A minibinder against the sheet edge of TsaB

The binder covers an exposed strand of TsaB, the dimerization subunit of the tRNA threonylcarbamoyltransferase complex, along with a neighbouring helix and nearby loops.

Target sequence: MIVLGVDTSGPYTSLGLIDGSNKKELNYRERPFAHSEMINVLFEILMKQTGLSPSSIDLIAVSVGPGYFTALRVGLSFAKALAFSLGIPLISVNTLDALARQAPDVDMPVIALVEAQKDFLYAAKYRKVKGETMREREPALLRLREVREEKALFVGSGAIKFRDELQRLPEPCPDFPSGLTVAASGLERFLSGERDDPVKLEPFYMKLPDIKKHGRP

Starting binder, 65 residues: MSLEDLSDEEVERVVEEELKKKGYFPSPSFSIAYLSDYNDGVLDAIVIHGDKIYEIKNFKRLLRR

Here is the predicted structure of the unmutated complex.
Amino acid sequence: MIVLGVDTSGPYTSLGLIDGSNKKELNYRERPFAHSEMINVLFEILMKQTGLSPSSIDLIAVSVGPGYFTALRVGLSFAKALAFSLGIPLISVNTLDALARQAPDVDMPVIALVEAQKDFLYAAKYRKVKGETMREREPALLRLREVREEKALFVGSGAIKFRDELQRLPEPCPDFPSGLTVAASGLERFLSGERDDPVKLEPFYMKLPDIKKHGRP
Amino acid sequence: MSLEDLSDEEVERVVEEELKKKGYFPSPSFSIAYLSDYNDGVLDAIVIHGDKIYEIKNFKRLLRR
Repeated sequence: MIVLGVDTSGPYTSLGLIDGSNKKELNYRERPFAHSEMINVLFEILMKQTGLSPSSIDLIAVSVGPGYFTALRVGLSFAKALAFSLGIPLISVNTLDALARQAPDVDMPVIALVEAQKDFLYAAKYRKVKGETMREREPALLRLREVREEKALFVGSGAIKFRDELQRLPEPCPDFPSGLTVAASGLERFLSGERDDPVKLEPFYMKLPDIKKHGRP
Repeated sequence: MSLEDLSDEEVERVVEEELKKKGYFPSPSFSIAYLSDYNDGVLDAIVIHGDKIYEIKNFKRLLRR
């Protein structure tokens, strides 16, 4: 199977292509103006660099967040349009799951953190077992103080931002998913029998807690 | 491999110098994408300027200077 992975959850547009053992990705760090025209240009470049036609792609995997909402919409819109044009399945990947997959294989819990406002973080907890990444705690929107005392390996943009207050980060610390990780994660979901309805896919969103925040203008 | 550790200014300087060696003198408004391989890391820089695309092979080696 040839799998395209798409990540636009942060400041990068990352497109990964898995063709058996041949695994290539194209990464673009977004300038102040991220736009849909660049993702199409990057896709064309990746196809040319790999020598593959778009019609060779069997599966598209796309990260749906958490992350930068406007950027996520660009990636998801691109992935939906391409999957529809090619008549192939589209599968979603959670940003936190992809980040945890990028963590090194260690005998301790992994906590993926993606920035939200102030000291709030999108967080999920995982365990590494024989190269597999198993979710132990579902994604939640937490305050920094709710996670900083945990004995875990911390990954993601949120971990980098608050590294001085966290127990342990890997070197290097993954900040955002790569297109190759999204492709691999989506392929595993697809081969396990999981399916998504492309029409219903939307960027992942969690409402900020309003406890003790009443009265803010 | 770890391009996140380099400033945009450092990368842009390397790209500009490499393009000048090839006889191209881009304005400051170019975009850079990085082609990577799973096993070998960053292979090439792809420079996008208007409708033009330029390829800087072995870009990782240039960053070690």

The target strand runs from N22 to R29, and the helix presents V41, I45 and Q49. The binder lays its first strand alongside the target's and faces the helix with its other two. All structures and binding effects here come from computation, not measurement.

The first variant is S36E/I48R. Binder S36 shares a backbone hydrogen bond with target E25, and I48 rests against target I45. If the binder takes on these replacements, its engagement is predicted to be severely impaired. No reliable binding geometry emerges. An acid beside E25 and a charge against the hydrophobic helix are both plausible causes.

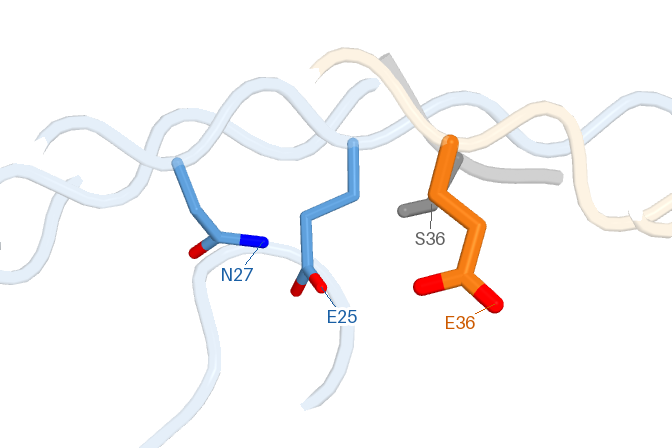
S36E near target E25 and N27, with the old side chain gray, the new one orange and the target blue. The close-ups each come from a single predicted structure, whose polar contacts are dashed; the description keeps to bonds found in a majority of the models.

S36W/L43F changes the same strand position and a leucine that only grazes target K24. The pair is expected to leave the complex about as strong. W36 keeps the backbone bond, which needs no particular side chain, while F43 makes no lasting contact. The starting design remains the current lead.

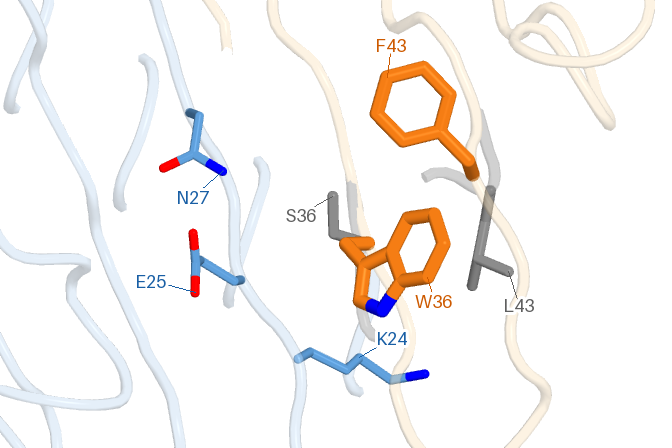
S36W/L43F with target K24, E25 and N27.

Y38M/I46L/I48V replaces a tyrosine that bonds to the backbone of target K23 and touches L180, plus two isoleucines on target I45. It is predicted to make a far looser binder. The model finds no dependable placement, so even conservative replacements may disturb the fit, though which one does is unclear.

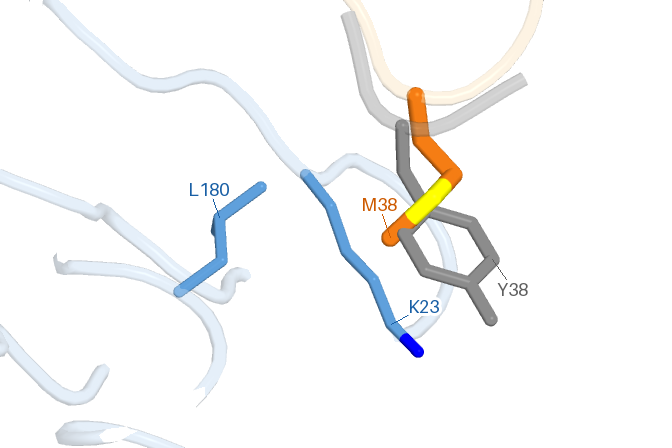
Y38M with target K23 and L180.

In S31G/Y34F/D37I/E55K, the original residues respectively touch target Y28, pair with the backbone of N27, form a salt bridge with K24 and brush Q49. The predicted effect is much weaker binding. The complex has no well-defined arrangement. Glycine may loosen the strand, and isoleucine cannot supply the salt bridge.

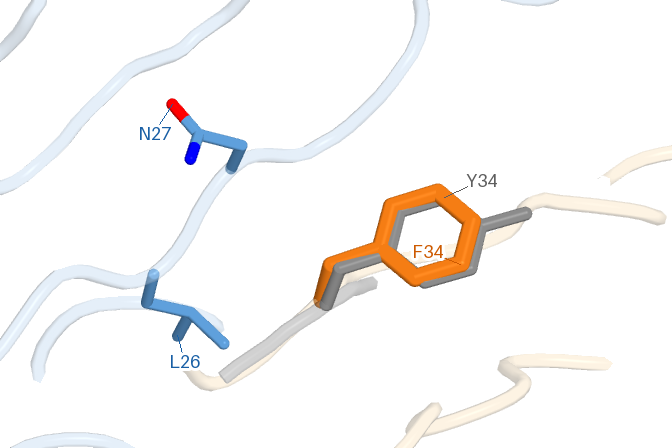
Y34F with target L26 and N27.

S31H/Y34I/S36K alters the residues facing target Y28, N27 and E25. It is predicted to improve binding, and becomes the current lead. H31 hydrogen-bonds to target Y28 and reaches M38, while I34 and K36 keep the backbone pairing. Binder D8 gains a salt bridge with target R29, and Y38 a hydrogen bond to E25. Histidine's reach, isoleucine's preference for strands and lysine's charge could each contribute.

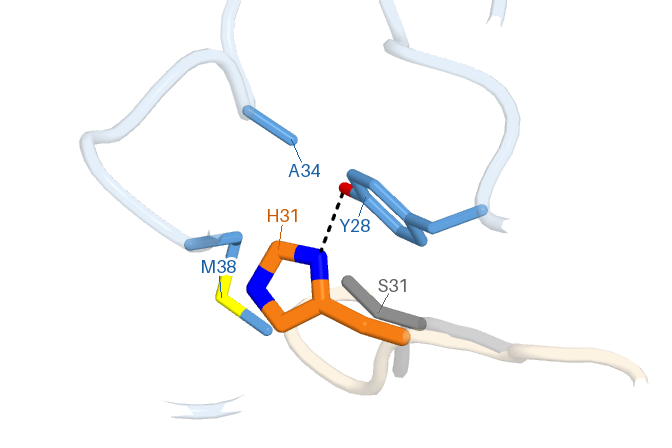
S31H with target Y28, A34 and M38.

E12D/R13E/L43I shortens an acid paired with target R31 and changes two residues without steady contacts. Should these replacements be made, recognition is predicted to continue essentially unaltered. D12 bridges both target R29 and R31, so the shorter acid seems adequate, while the other two stay off the interface.

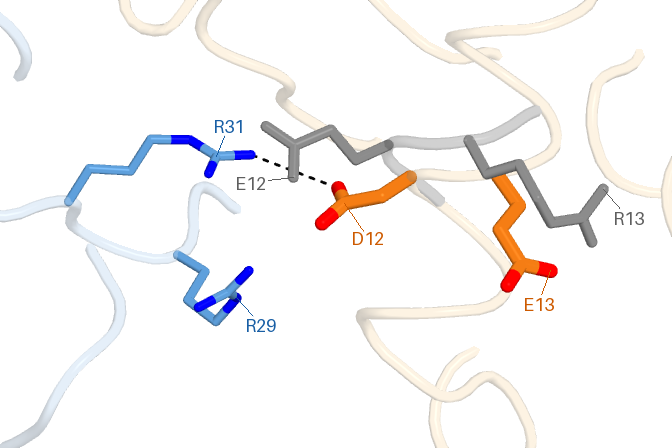
E12D/R13E with target R29 and R31.

I32W/I34H/D37T/Y38D spans the pairing strand. I32 skims the target, I34 pairs with target N27, D37 bridges K24, and Y38 contacts K23, E25 and L180. With these replacements, modelled engagement is greatly impaired. The backbone bonds at 34 and 38 survive, but the salt bridge and the contacts from position 38 to E25 and L180 disappear. Backbone pairing alone appears insufficient.

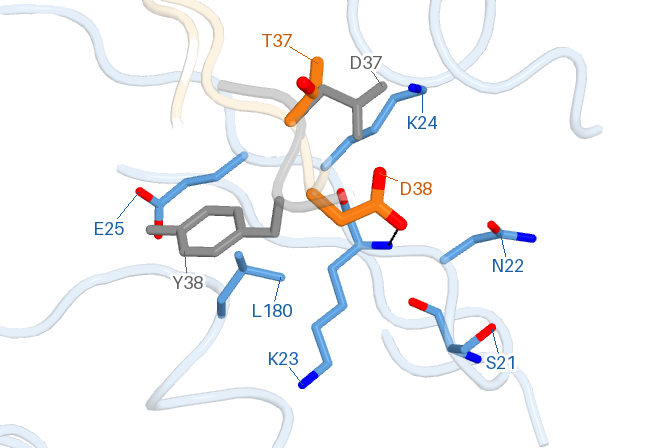
Y38D/D37T with target S21 through E25 and L180.

E12R/A33M/L35E/Y38H changes the partner of target R31, two residues lying against target L26, and the tyrosine by K23. This set is expected to weaken the complex sharply. No convincing bound structure results. Methionine may crowd the space alanine occupies, and glutamate would put a charge against a hydrophobic side chain.

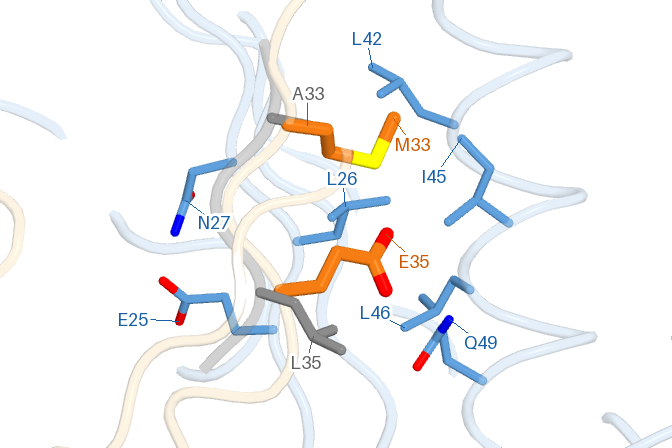
L35E/A33M laid onto the earlier design's pose, with target L26, L42, I45, L46 and Q49.

M1R/S29P/I32V/K60H replaces three residues without steady contacts and the lightly touching I32. It is predicted to make a tighter binder, and takes over as the current lead. R1 reaches target P172, and binder D8 settles against target R31. P29 makes no lasting contact but might stiffen its loop; the contacts do not reveal which replacement matters.

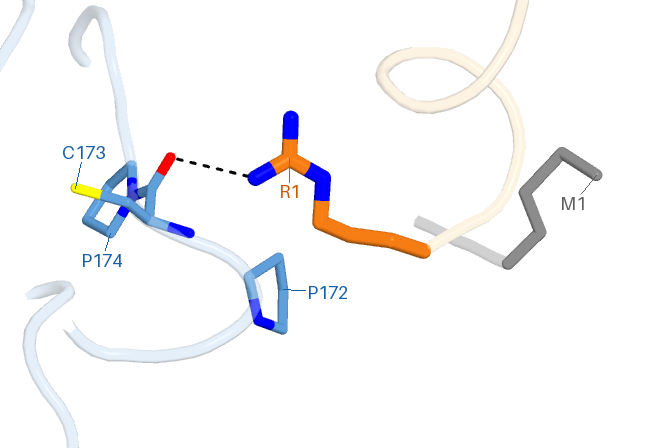
M1R with target P172, C173 and P174.

In E12K/V32F/L35V/K36R, E12 bridges target R31, V32 brushes N27 and Y28, L35 touches L26 and Q49, and K36 pairs with E25. The computed effect is neither stronger nor weaker binding. K12 switches its salt bridge to target E30, which F32 also contacts, perhaps offsetting the loss at R31. V35 and R36 keep their predecessors' contacts.

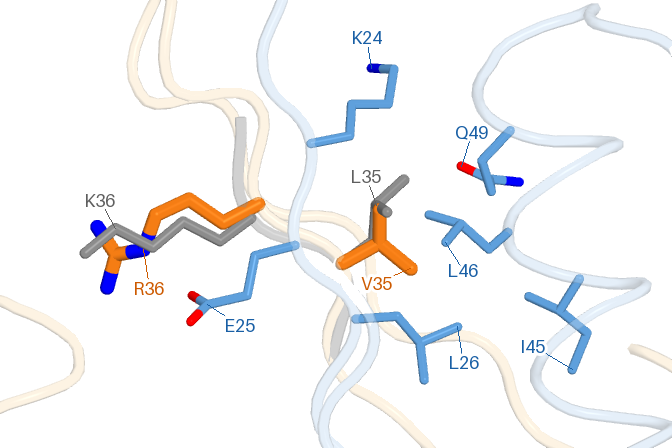
L35V/K36R with target E25, L26, I45 and Q49.

K36D/N39Q changes the lysine opposite target E25 and an asparagine hydrogen-bonded to target N22. It is expected to impair binding. D36 keeps the backbone bond, but Q39 loses contact, and binder D8 and E12 give up salt bridges to target R29 and R31. As with S36E, repulsion from E25 is a reasonable suspect.

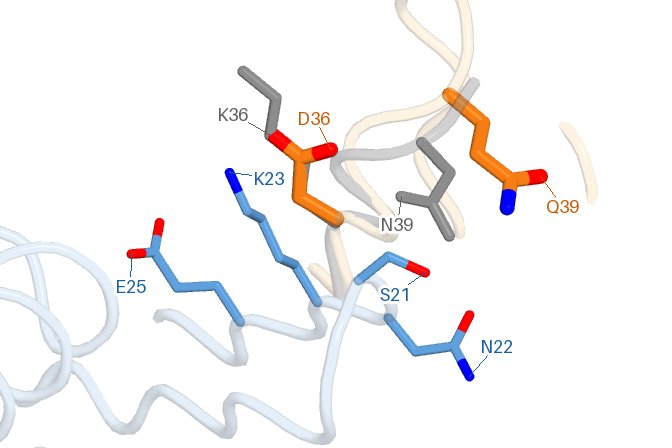
K36D/N39Q with target S21, N22, K23 and E25.

L3M/K36Y/Y38E/I53T replaces a leucine grazing target N27, the two residues by E25, and an isoleucine on I45. Should it be made, recognition is predicted to stay about the same. E38 retains only target K23, and T53 scarcely reaches I45. However, Y36 now covers E25 and L180, possibly standing in for the lost tyrosine.

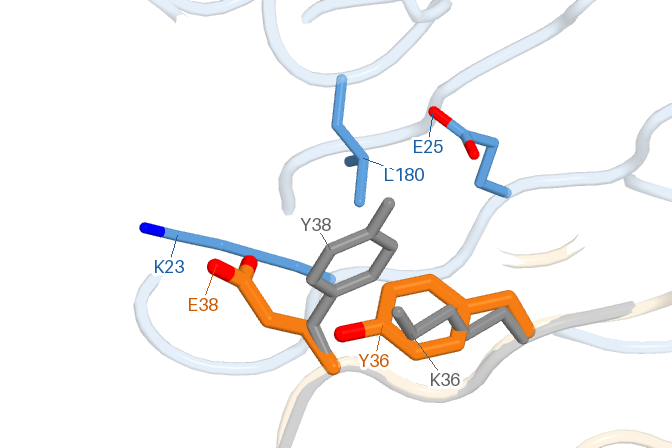
Y38E/K36Y with target K23, E25 and L180.

N39Q/I48V revisits the residues touching target N22 and I45. If the binder takes on both, its engagement is expected to be preserved. Q39 leans against N22, and V48 shifts to target V41, remaining on hydrophobic surface. This tolerance points toward K36D, and toward Y38M or I46L, in the earlier losses involving these replacements.

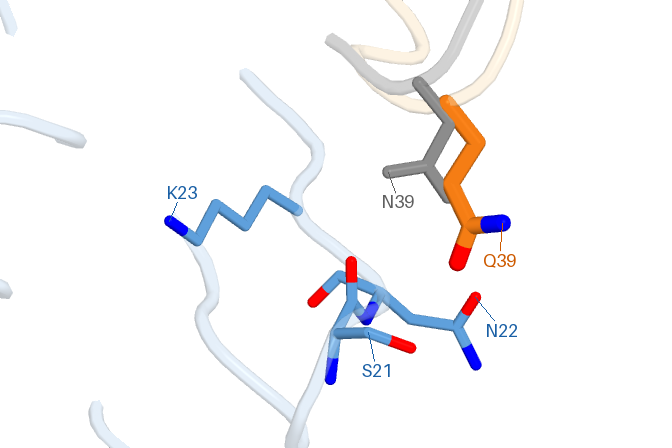
N39Q with target S21, N22 and K23.

E12D/Y38V shortens the acid at target R31 and removes the ring touching E25 and L180. The pair is expected to strengthen the complex, and becomes the current lead. D12 keeps its salt bridge, and V38 holds only target K23. Elsewhere, binder L3 and L6 gain backbone hydrogen bonds to target R29, and P29 meets target F33. E12D appeared earlier in a neutral variant, so valine may be helping the binder settle differently, although its effect is not isolated.

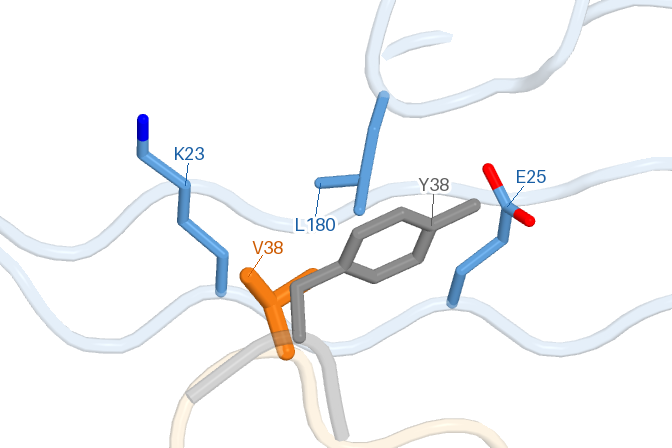
Y38V with target K23, E25 and L180.

D8L/I34R/I46L/I48H changes the acid bridging target R29 and R31, the residue paired with N27, and two isoleucines on I45. It is predicted to make a much looser binder than the current lead. L8 touches both arginines but cannot balance their charge. R34 keeps its backbone bond, L46 contacts target I45 and Q49, and H48 moves to V41. Binder P29 and H31 lose target F33. The missing salt bridges and a poorer fit to the helix may both matter.

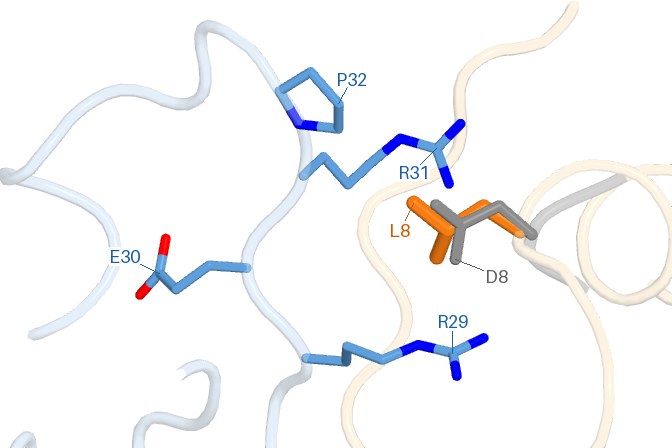
D8L with target R29, E30, R31 and P32.

The best design overall combines S31H/Y34I/S36K, M1R/S29P/I32V/K60H and E12D/Y38V. It is predicted to bind far better than the start, with a confidently modelled interface.

Final binder: RSLEDLSDEEVDRVVEEELKKKGYFPSPPFHVAILKDVNDGVLDAIVIHGDKIYEIKNFHRLLRR

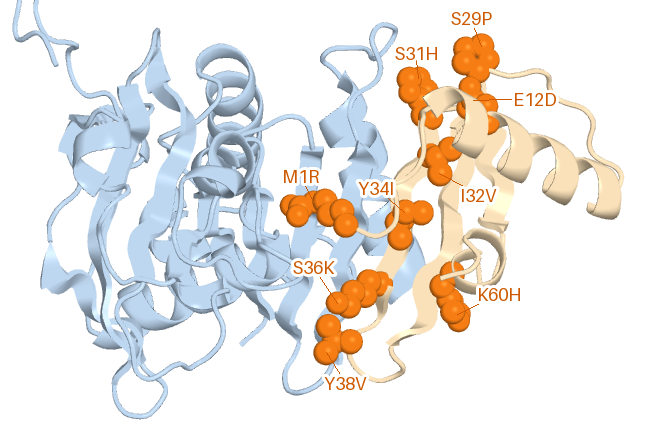
The final complex, with the target pale blue, the binder pale orange and side chains that differ from the start as orange spheres.

The predictions favor a binder that extends the target's sheet, pairing positions 34, 36 and 38 with the backbone of target N27, E25 and K23. Isoleucine suits 34 and valine suits 38, while 36 accepts basic or aromatic residues. Binder A33 and a hydrophobic residue at 35 cover target L26, and I46, I48 and I53 cover I45, with valine tolerated at 48. H31 fits among target Y28, F33, A34 and M38. Around this core, the favored design offers acids at 8 and 12 to the target's R29 and R31, an acid at 37 to K24, and R1 to D175.

The predictions argue against acids at 35 or 36, arginine or histidine at 48, leucine at 46, and removal of D8 or D37. Each of these was tested only alongside other replacements, so they are cautions rather than isolated causes.